# Fitting a minibinder to a helical surface of shikimate kinase

This site on bacterial shikimate kinase posed a problem of mixed chemistry. Its helices presented methionine, leucine, valine, alanine and proline alongside several arginines, so a binder had to cover nonpolar surface while accommodating positive charges nearby. Every structure and binding effect described here came from computational prediction, and none was measured.

Target sequence: MTSPPAIVLVGFMGTGKSAVSQILAGQLGWQHLDTDALIVQRAGKPIPAIFAEEGEPHFRDLETQVIRALAGTKDAVVATGGGCVMRVDNIRALRELGMVVNLAARPEVILSRCGGDTGRPLLQTENPLARIHDLLALRAPLYAMAHHTVDTSDLGVAEVAEAILHLMPGRTP

Starting minibinder, 78 residues: SRFLDLYDKLAKMSDKDLEKLKGELEKILRILEKALAKVDPDSERGRKLRFQIRVTRDTIIAIMMILAKNAGREPFSQ

The predicted pose of the binder on its target:
């Protein structure tokens, strides 16, 4: 298979999707797209407000709309929200768009990267590590729908971007 | 993807049949988990049981996602 027209990053929060996607887009000379930013733009309000005022099903509908609108986009690295894989239609559309890479990390690493972020309601529980562990276990088969997985636990952002480049068909020696 | 292929096959079934299959798989899962608890999980038999458990769980997850989609709900998220 020749070089993919796009690279899509999926994975749980705290795995580096935003930072890795920006660096990777820069290295490829491609545009950087972020589905959460596109959702905010479409809704006219921040994501926590969407959840609080409209509910999760509405957020997921916006997410699906944003993903569908990406159809045919080329020369792009796309960062996605951690829950977009909860709808099979989303991951199917993303796989059609390009090479889908799951960025993974151990629960304690995710907590360490996100633990100071008070804007993350999912981590505002008495036992955030157990919460992360449970969500990862539930989502594991869903993230496995990606074409590839890269464990970011012991890698910096630049190292993760380099690993993704080596996954691209026709780019490795 | 194996999960996508499984999902597509299951999505052809009625909700009534999916609920029945899910119930049967939940019973099978409990039997497999009990069997795994009695063996070294890294033995040949333990590895076979872990694989069967994974396939059974993935099938239950796919059914839950299909049933939720058909009902206009989210299955399990966050």
């Amino acid at each position: 298979m020749t070089s993919p027209p796009a690279i899509v990053l999926v994975g749980f929060m705290g795995t580096g999707k935003s930072a890795v996607s920006q660096i990777l887009a820069g290295q490829l000379g491609w545009q950087h797209l972020d589905t959460d930013a596109l959702i905010v733009q479409r809704a006219g309000k921040p994501i926590p407000a969407i959840f609080a005022e409209e509910g999760e099903p509405h957020f997921r509908d916006l997410e699906t709309q944003v993903i569908r609108a990406l159809a045919g986009t080329k020369d792009a690295v796309v960062a996605t929200g951690g829950g977009c894989v909860m709808r099979v239609d989303n991951i199917r559309a993303l796989r059609e768009l390009g090479m889908v890479v799951n960025l993974a990390a151990r629960p304690e690493v995710i907590l360490s990267r996100c633990g100071g972020d008070t804007g993350r309601p999912l981590l505002q529980t008495e036992n955030p590590l157990a919460r992360i562990h449970d969500l990862l276990a539930l989502r594991a088969p869903l993230y496995a729908m990606a074409h590839h997985t890269v464990d970011t636990s012991d890698l910096g952002v630049a190292e993760v971007a380099e690993a993704i480049l080596h996954l691209m068909p026709g780019r490795t020696p | 993807s194996r999960f996508l292929d499984l999902y597509d096959k299951l999505a052809k079934m009625s909700d009534k049949d999916l609920e029945k299959l899910k119930g049967e798989l939940e019973k099978i899962l409990r039997i497999l988990e009990k069997a795994l608890a009695k063996v070294d999980p890294d033995s040949e038999r333990g590895r076979k049981l872990r694989f069967q458990i994974r396939v059974t769980r993935d099938t239950i997850i796919a059914i839950m996602m299909i049933l939720a989609k058909n009902a206009g709900r989210e299955p399990f998220s966050q």

Each variant was built on the best design so far, called the parent, and compared with it. All mutations were in the binder, and residues of the kinase are marked as the target's.

## The C-terminal loop and the contacting helices

Ser77Ala ranked better and became the parent. Serine and alanine at this loop position both only grazed target Glu56, so the contacts did not explain why removing the hydroxyl helped.

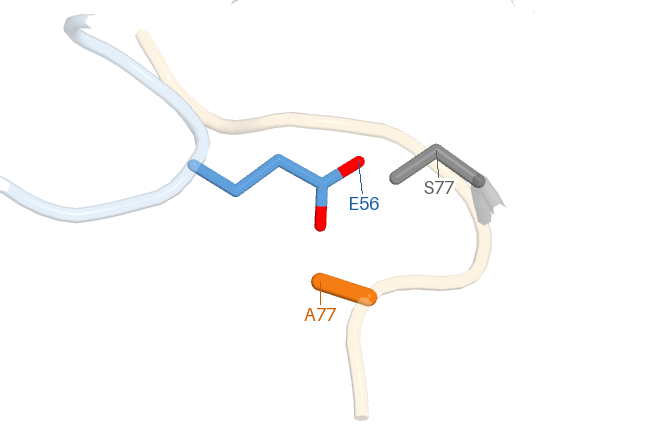
Ser77Ala beside target Glu56, with the old side chain in gray, the new one in orange and target residues in blue. The close-ups each come from a single predicted structure, whose polar contacts are dashed; the text goes by what most predictions agree on, which may be fewer bonds.

Phe3Ile/Tyr7His/Glu74Asp/Phe76Ile was predicted to bind much more weakly. In the parent's first helix, Phe3 lay against target Pro141, Leu142 and Met145, and Tyr7 against target Val88. In the loop, Glu74 formed a salt bridge with target Arg87, and Phe76 covered target Met86 and Leu138. The variant could not be placed reliably. Shrinking three aromatic side chains and shortening the acid may have removed too much contact at once.

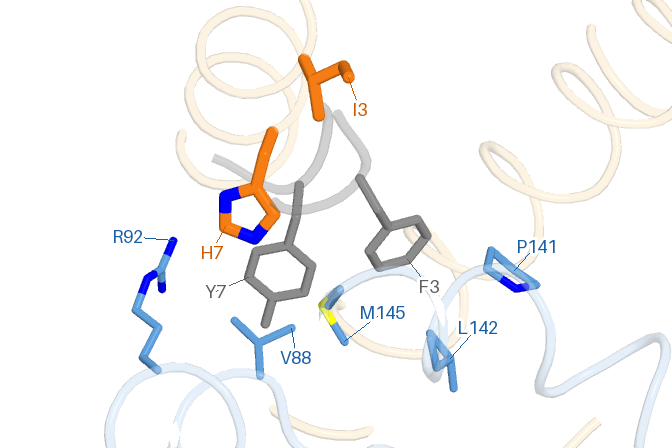
Phe3Ile and Tyr7His overlaid on the parent's pose, with target Val88, Arg92, Pro141, Leu142 and Met145.

With Tyr7Asn/Asp58Glu/Glu74Thr, the modelled interface deteriorated sharply, and no dependable binding mode emerged. Asparagine offered less surface than Tyr7 for target Val88, threonine lacked the charge that paired Glu74 with target Arg87, and glutamate lengthened a third-helix acid resting on target Pro141. Any of these could have contributed.

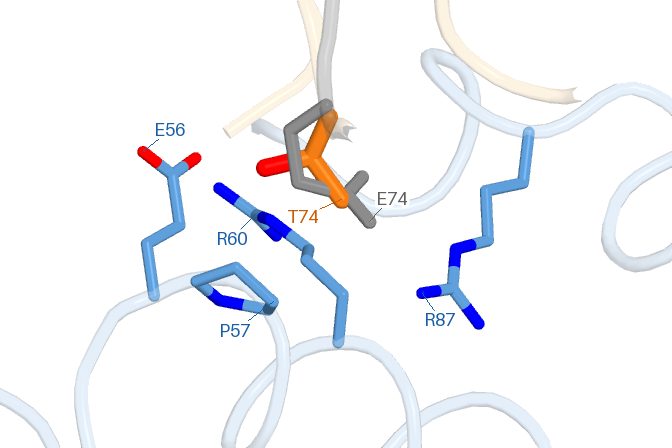
Glu74Thr overlaid on the parent's pose, with target Glu56, Pro57, Arg60 and Arg87.

Pro75Leu ranked far worse and left the binder's position uncertain. Pro75 had made only glancing contact with target Met86, too little to explain the drop. Proline restricts the backbone, so the loop in this parent may have changed shape when leucine replaced it.

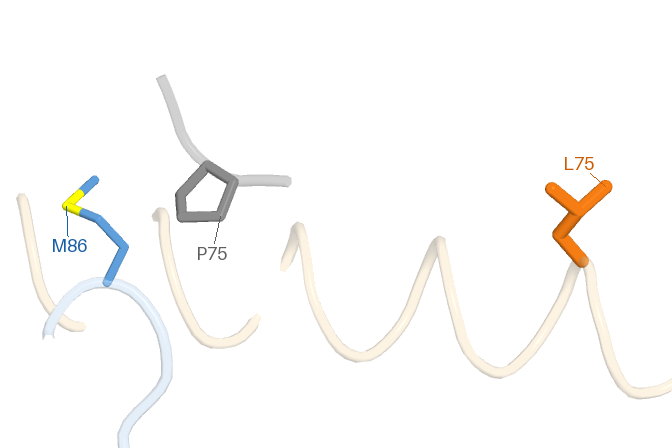
Pro75Leu overlaid on the parent's pose, near target Met86.

Leu4Ile/Pro75Ser/Phe76Trp/Ala77Phe underperformed badly in silico, yielding no trustworthy complex. Leu4 had rested against target Arg92 and Met145, and isoleucine moved its branch point nearer the helix backbone. In the loop, serine freed the backbone while larger rings arrived at position 76, by target Met86 and Leu138, and at position 77. Altered shape at either end of the binder could have been responsible.

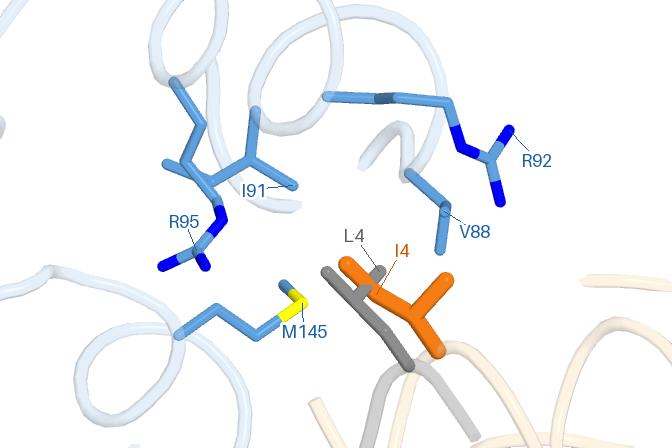
Leu4Ile with target Val88, Ile91, Arg92, Arg95 and Met145.

## The first helix and the target's arginines

Ser1Arg/Phe3Leu/Leu4Arg/Lys69Ile was predicted to be strongly deleterious. Ser1 had brushed target Arg95 and Leu4 had touched target Arg92, so both new arginines risked charge repulsion. The variant also gave up the Phe3 ring and the third-helix lysine that paired with target Asp89. Its own contacts could not be established, and the four effects could not be separated.

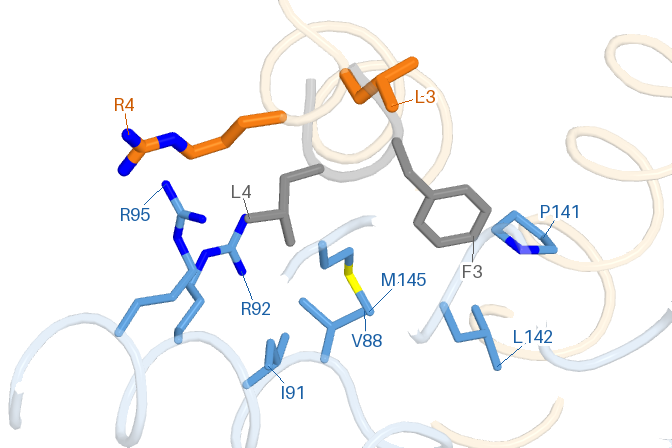
Phe3Leu and Leu4Arg overlaid on the parent's pose, with target residues including Arg92, Arg95, Pro141 and Met145.

Ser1Arg/Phe3Pro/Asp8Glu/Ile61Arg ranked far below the parent, with no well-defined placement. Proline removed an aromatic contact and may have distorted the first helix, while glutamate lengthened the acid paired with target Arg92. In the third helix, Ile61 had met target Leu138 and Pro141, a nonpolar setting probably ill suited to arginine.

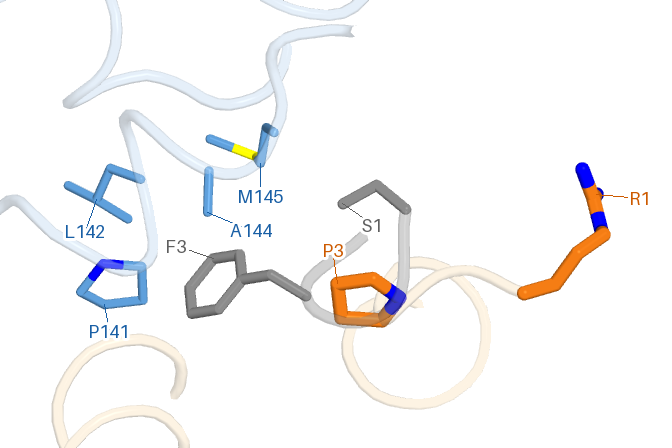
Phe3Pro and Ser1Arg overlaid on the parent's pose, with target Pro141, Leu142, Ala144 and Met145.

Asp8Glu alone was predicted to bind far more weakly. Asp8 had formed a salt bridge with target Arg92, whereas the variant had no reliable arrangement on the target. Glutamate kept the charge and added just one methylene, which suggested that the reach and geometry of this acid mattered.

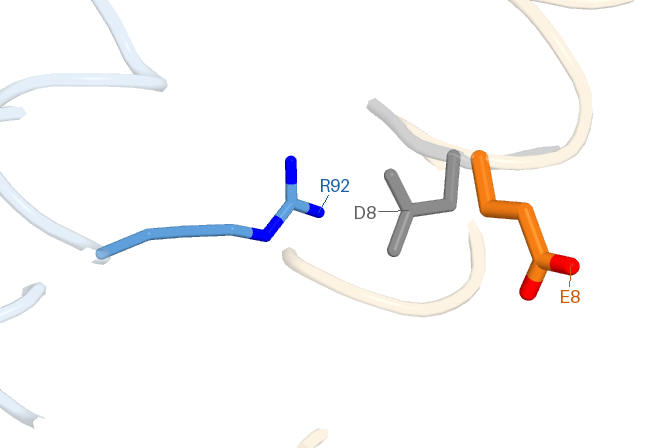
Asp8Glu overlaid on the parent's pose, beside target Arg92.

Leu4Met caused the modelled interface to deteriorate greatly. The branched leucine had fitted against target Arg92 and Met145, but with methionine the binding mode became uncertain. A longer, more flexible side chain may have filled that space less well, despite being hydrophobic too.

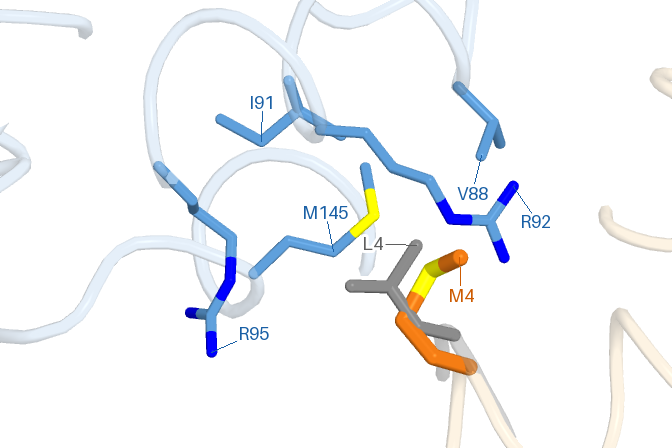
Leu4Met overlaid on the parent's pose, with target Val88, Ile91, Arg92, Arg95 and Met145.

Leu4Met/Asp8Glu/Ala35Lys ranked far worse and could not be positioned with confidence. Ala35, in the second helix, had made no lasting contact with the target. Lysine there did not rescue two mutations that had each been unfavorable alone.

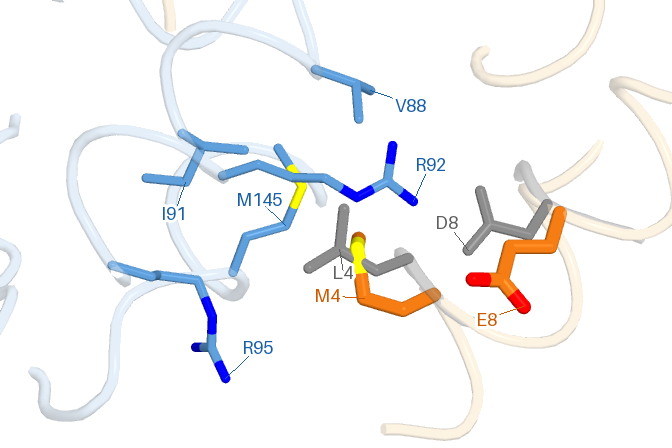
Leu4Met and Asp8Glu overlaid on the parent's pose, with target residues including Arg92, Arg95 and Met145.

## The third helix and the flanking contacts

Phe3Ser/Met65Trp/Glu74Ile/Gln78Asp fell far short of the parent in silico. Met65, in the third helix, had lain against target Met86 and Leu142, where a rigid tryptophan may have been too bulky. Serine removed the ring at position 3, and isoleucine could not form a salt bridge with target Arg87. The terminal Gln78 had only skimmed target Arg131. The variant's structure was too uncertain to distinguish these possibilities.

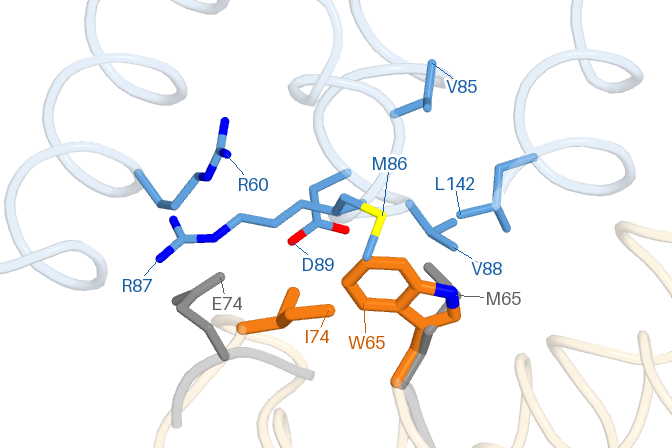
Met65Trp and Glu74Ile overlaid on the parent's pose, with target residues including Arg60, Met86, Arg87 and Leu142.

Arg47Lys/Asp58Tyr/Ala62Phe was predicted to bind much more tightly, and all three third-helix mutations were carried forward. Asp58 had touched only target Pro141, whereas Tyr58 extended over target Ala140 as well. Ala62 had made no steady contact, but Phe62 reached target Pro141 and Met145. Meanwhile, Phe3 left target Pro141 and Leu142 and picked up target Ala144. Position 47 had no consistent partner before or after. The two new rings plausibly helped by burying more nonpolar surface, although this variant did not isolate either.

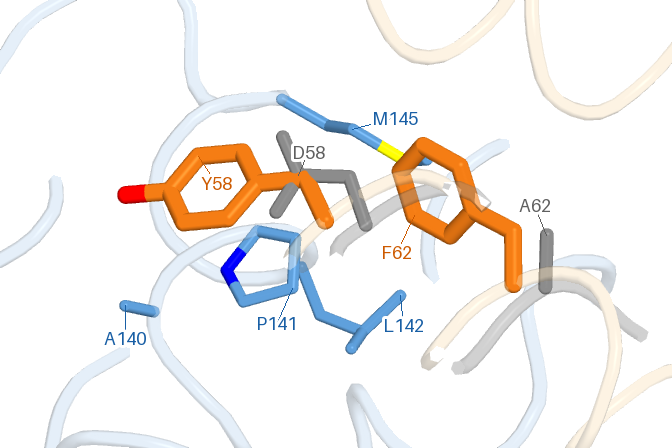
Asp58Tyr and Ala62Phe with target Ala140, Pro141, Leu142 and Met145.

On this new parent, Ser1Asp/Phe3Leu/Tyr58Val/Glu74Leu ranked far worse. Asp1 gained a salt bridge with target Arg95, which Leu4 now also touched, and Leu3 retained the contacts with target Ala144 and Met145. However, the smaller Val58 held target Pro141 without reaching target Ala140. Leu74 lay against target Glu56 and Pro57, giving up the salt bridge with target Arg87 but also removing a like charge near target Asp61. The added ion pair at the N terminus evidently did not offset the combined cost.

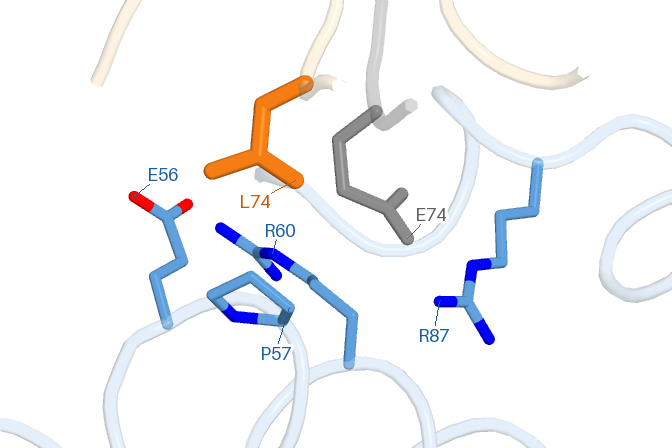
Glu74Leu with target Glu56, Pro57, Arg60 and Arg87.

Phe3Tyr/Phe51Arg/Glu74Asp/Pro75Phe outperformed the parent in silico and replaced it. Tyr3 kept target Ala144 but lost target Met145, while position 51 in the third helix remained without a steady partner. The shorter Asp74 disengaged, losing both the salt bridge with target Arg87 and the close approach to the negatively charged target Asp61. Phe75 settled against target Leu138, whereas Pro75 had met target Met86. Elsewhere, Ile61 lost target Leu138 and Met65 lost target Met86. New aromatic packing and relief of repulsion may have outweighed these losses, but no single mutation could be credited.

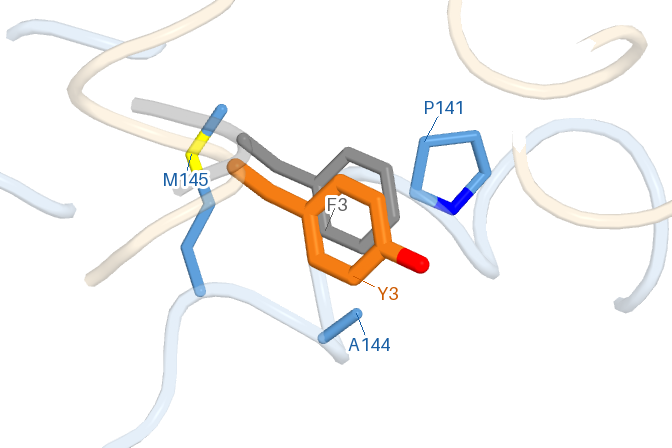
Phe3Tyr with target Pro141, Ala144 and Met145.

Tyr7Asn/Tyr58Asn/Phe75Tyr was predicted to be highly deleterious, and its placement was unresolved. Tyr7 had covered target Val88 and Met145, and Tyr58 had covered target Ala140 and Pro141. Small, polar asparagines were probably poor substitutes on these surfaces. The hydroxyl added at position 75, next to target Leu138, may also have contributed.

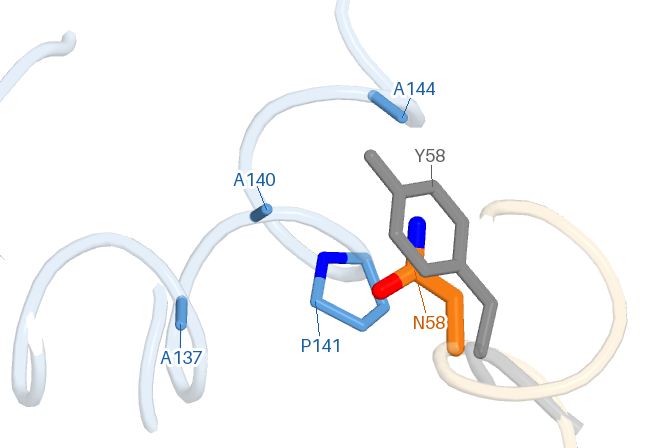
Tyr58Asn overlaid on the parent's pose, with target Ala137, Ala140, Pro141 and Ala144.

Tyr58Met ranked far worse. Met58 kept target Pro141 but lost target Ala140, and contacts shifted across the interface. Tyr3, Ile61 and Phe62 gained target Met145, Leu138 and Leu142, respectively, while Ser1 and Tyr7 lost target Met145 and Phe76 lost target Met86. This single mutation suggested that the broad tyrosine ring helped seat the whole binder in a way a flexible hydrophobic chain could not.

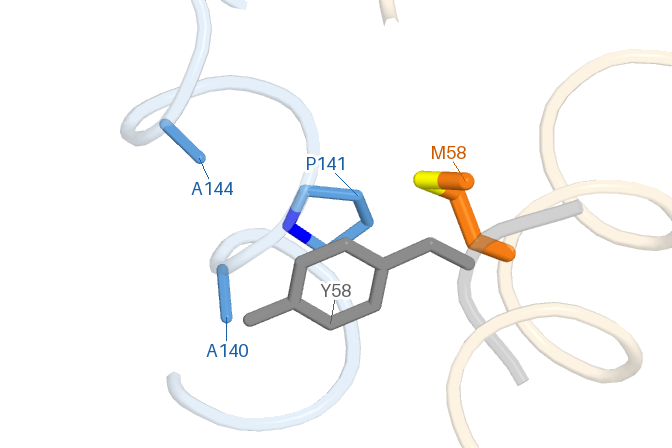
Tyr58Met with target Ala140, Pro141 and Ala144.

## The whole interface

The best design was Phe3Tyr/Arg47Lys/Phe51Arg/Asp58Tyr/Ala62Phe/Glu74Asp/Pro75Phe/Ser77Ala. It ranked far better than the starting minibinder, and its interface was predicted with confidence.

Final sequence: SRYLDLYDKLAKMSDKDLEKLKGELEKILRILEKALAKVDPDSERGKKLRRQIRVTRYTIIFIMMILAKNAGRDFFAQ

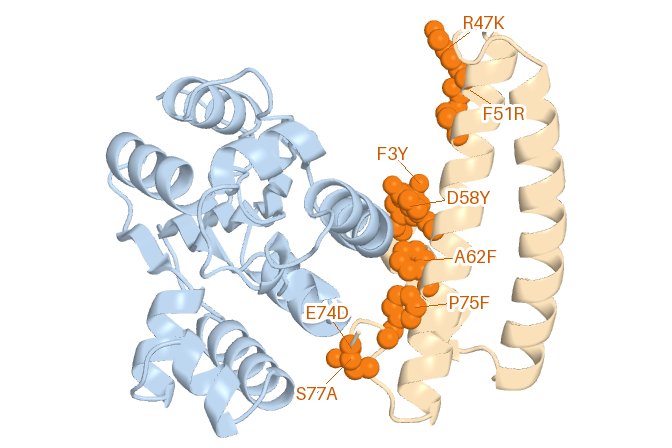
The final complex, with the target in pale blue, the binder in pale orange and side chains that differ from the start as orange spheres.

The predictions favored broad aromatic and aliphatic coverage of the target helix running through Leu138 to Met145. On the binder's third helix, this meant tyrosine at 58 over target Ala140 and Pro141, and phenylalanine at 62 against target Pro141 and Met145, supported by the nonpolar Ile61 and Met65. In the loop, Phe75 and Phe76 shared target Leu138, with Phe76 also reaching target Met86 and Leu142, and alanine was preferred to serine at 77. On the first helix, the favored pattern was rings at 3 and 7, leucine at 4 against target Met145, and aspartate at 8 paired with target Arg92.

The clearest changes to avoid were those predicted to weaken binding on their own: Leu4Met, Asp8Glu, Tyr58Met and Pro75Leu. Combined variants also argued, less directly, against shrinking the interface aromatics or placing arginine at binder positions 1, 4 and 61. Overall, the predictions favored side chains that matched this surface in shape and length as well as in charge or hydrophobicity.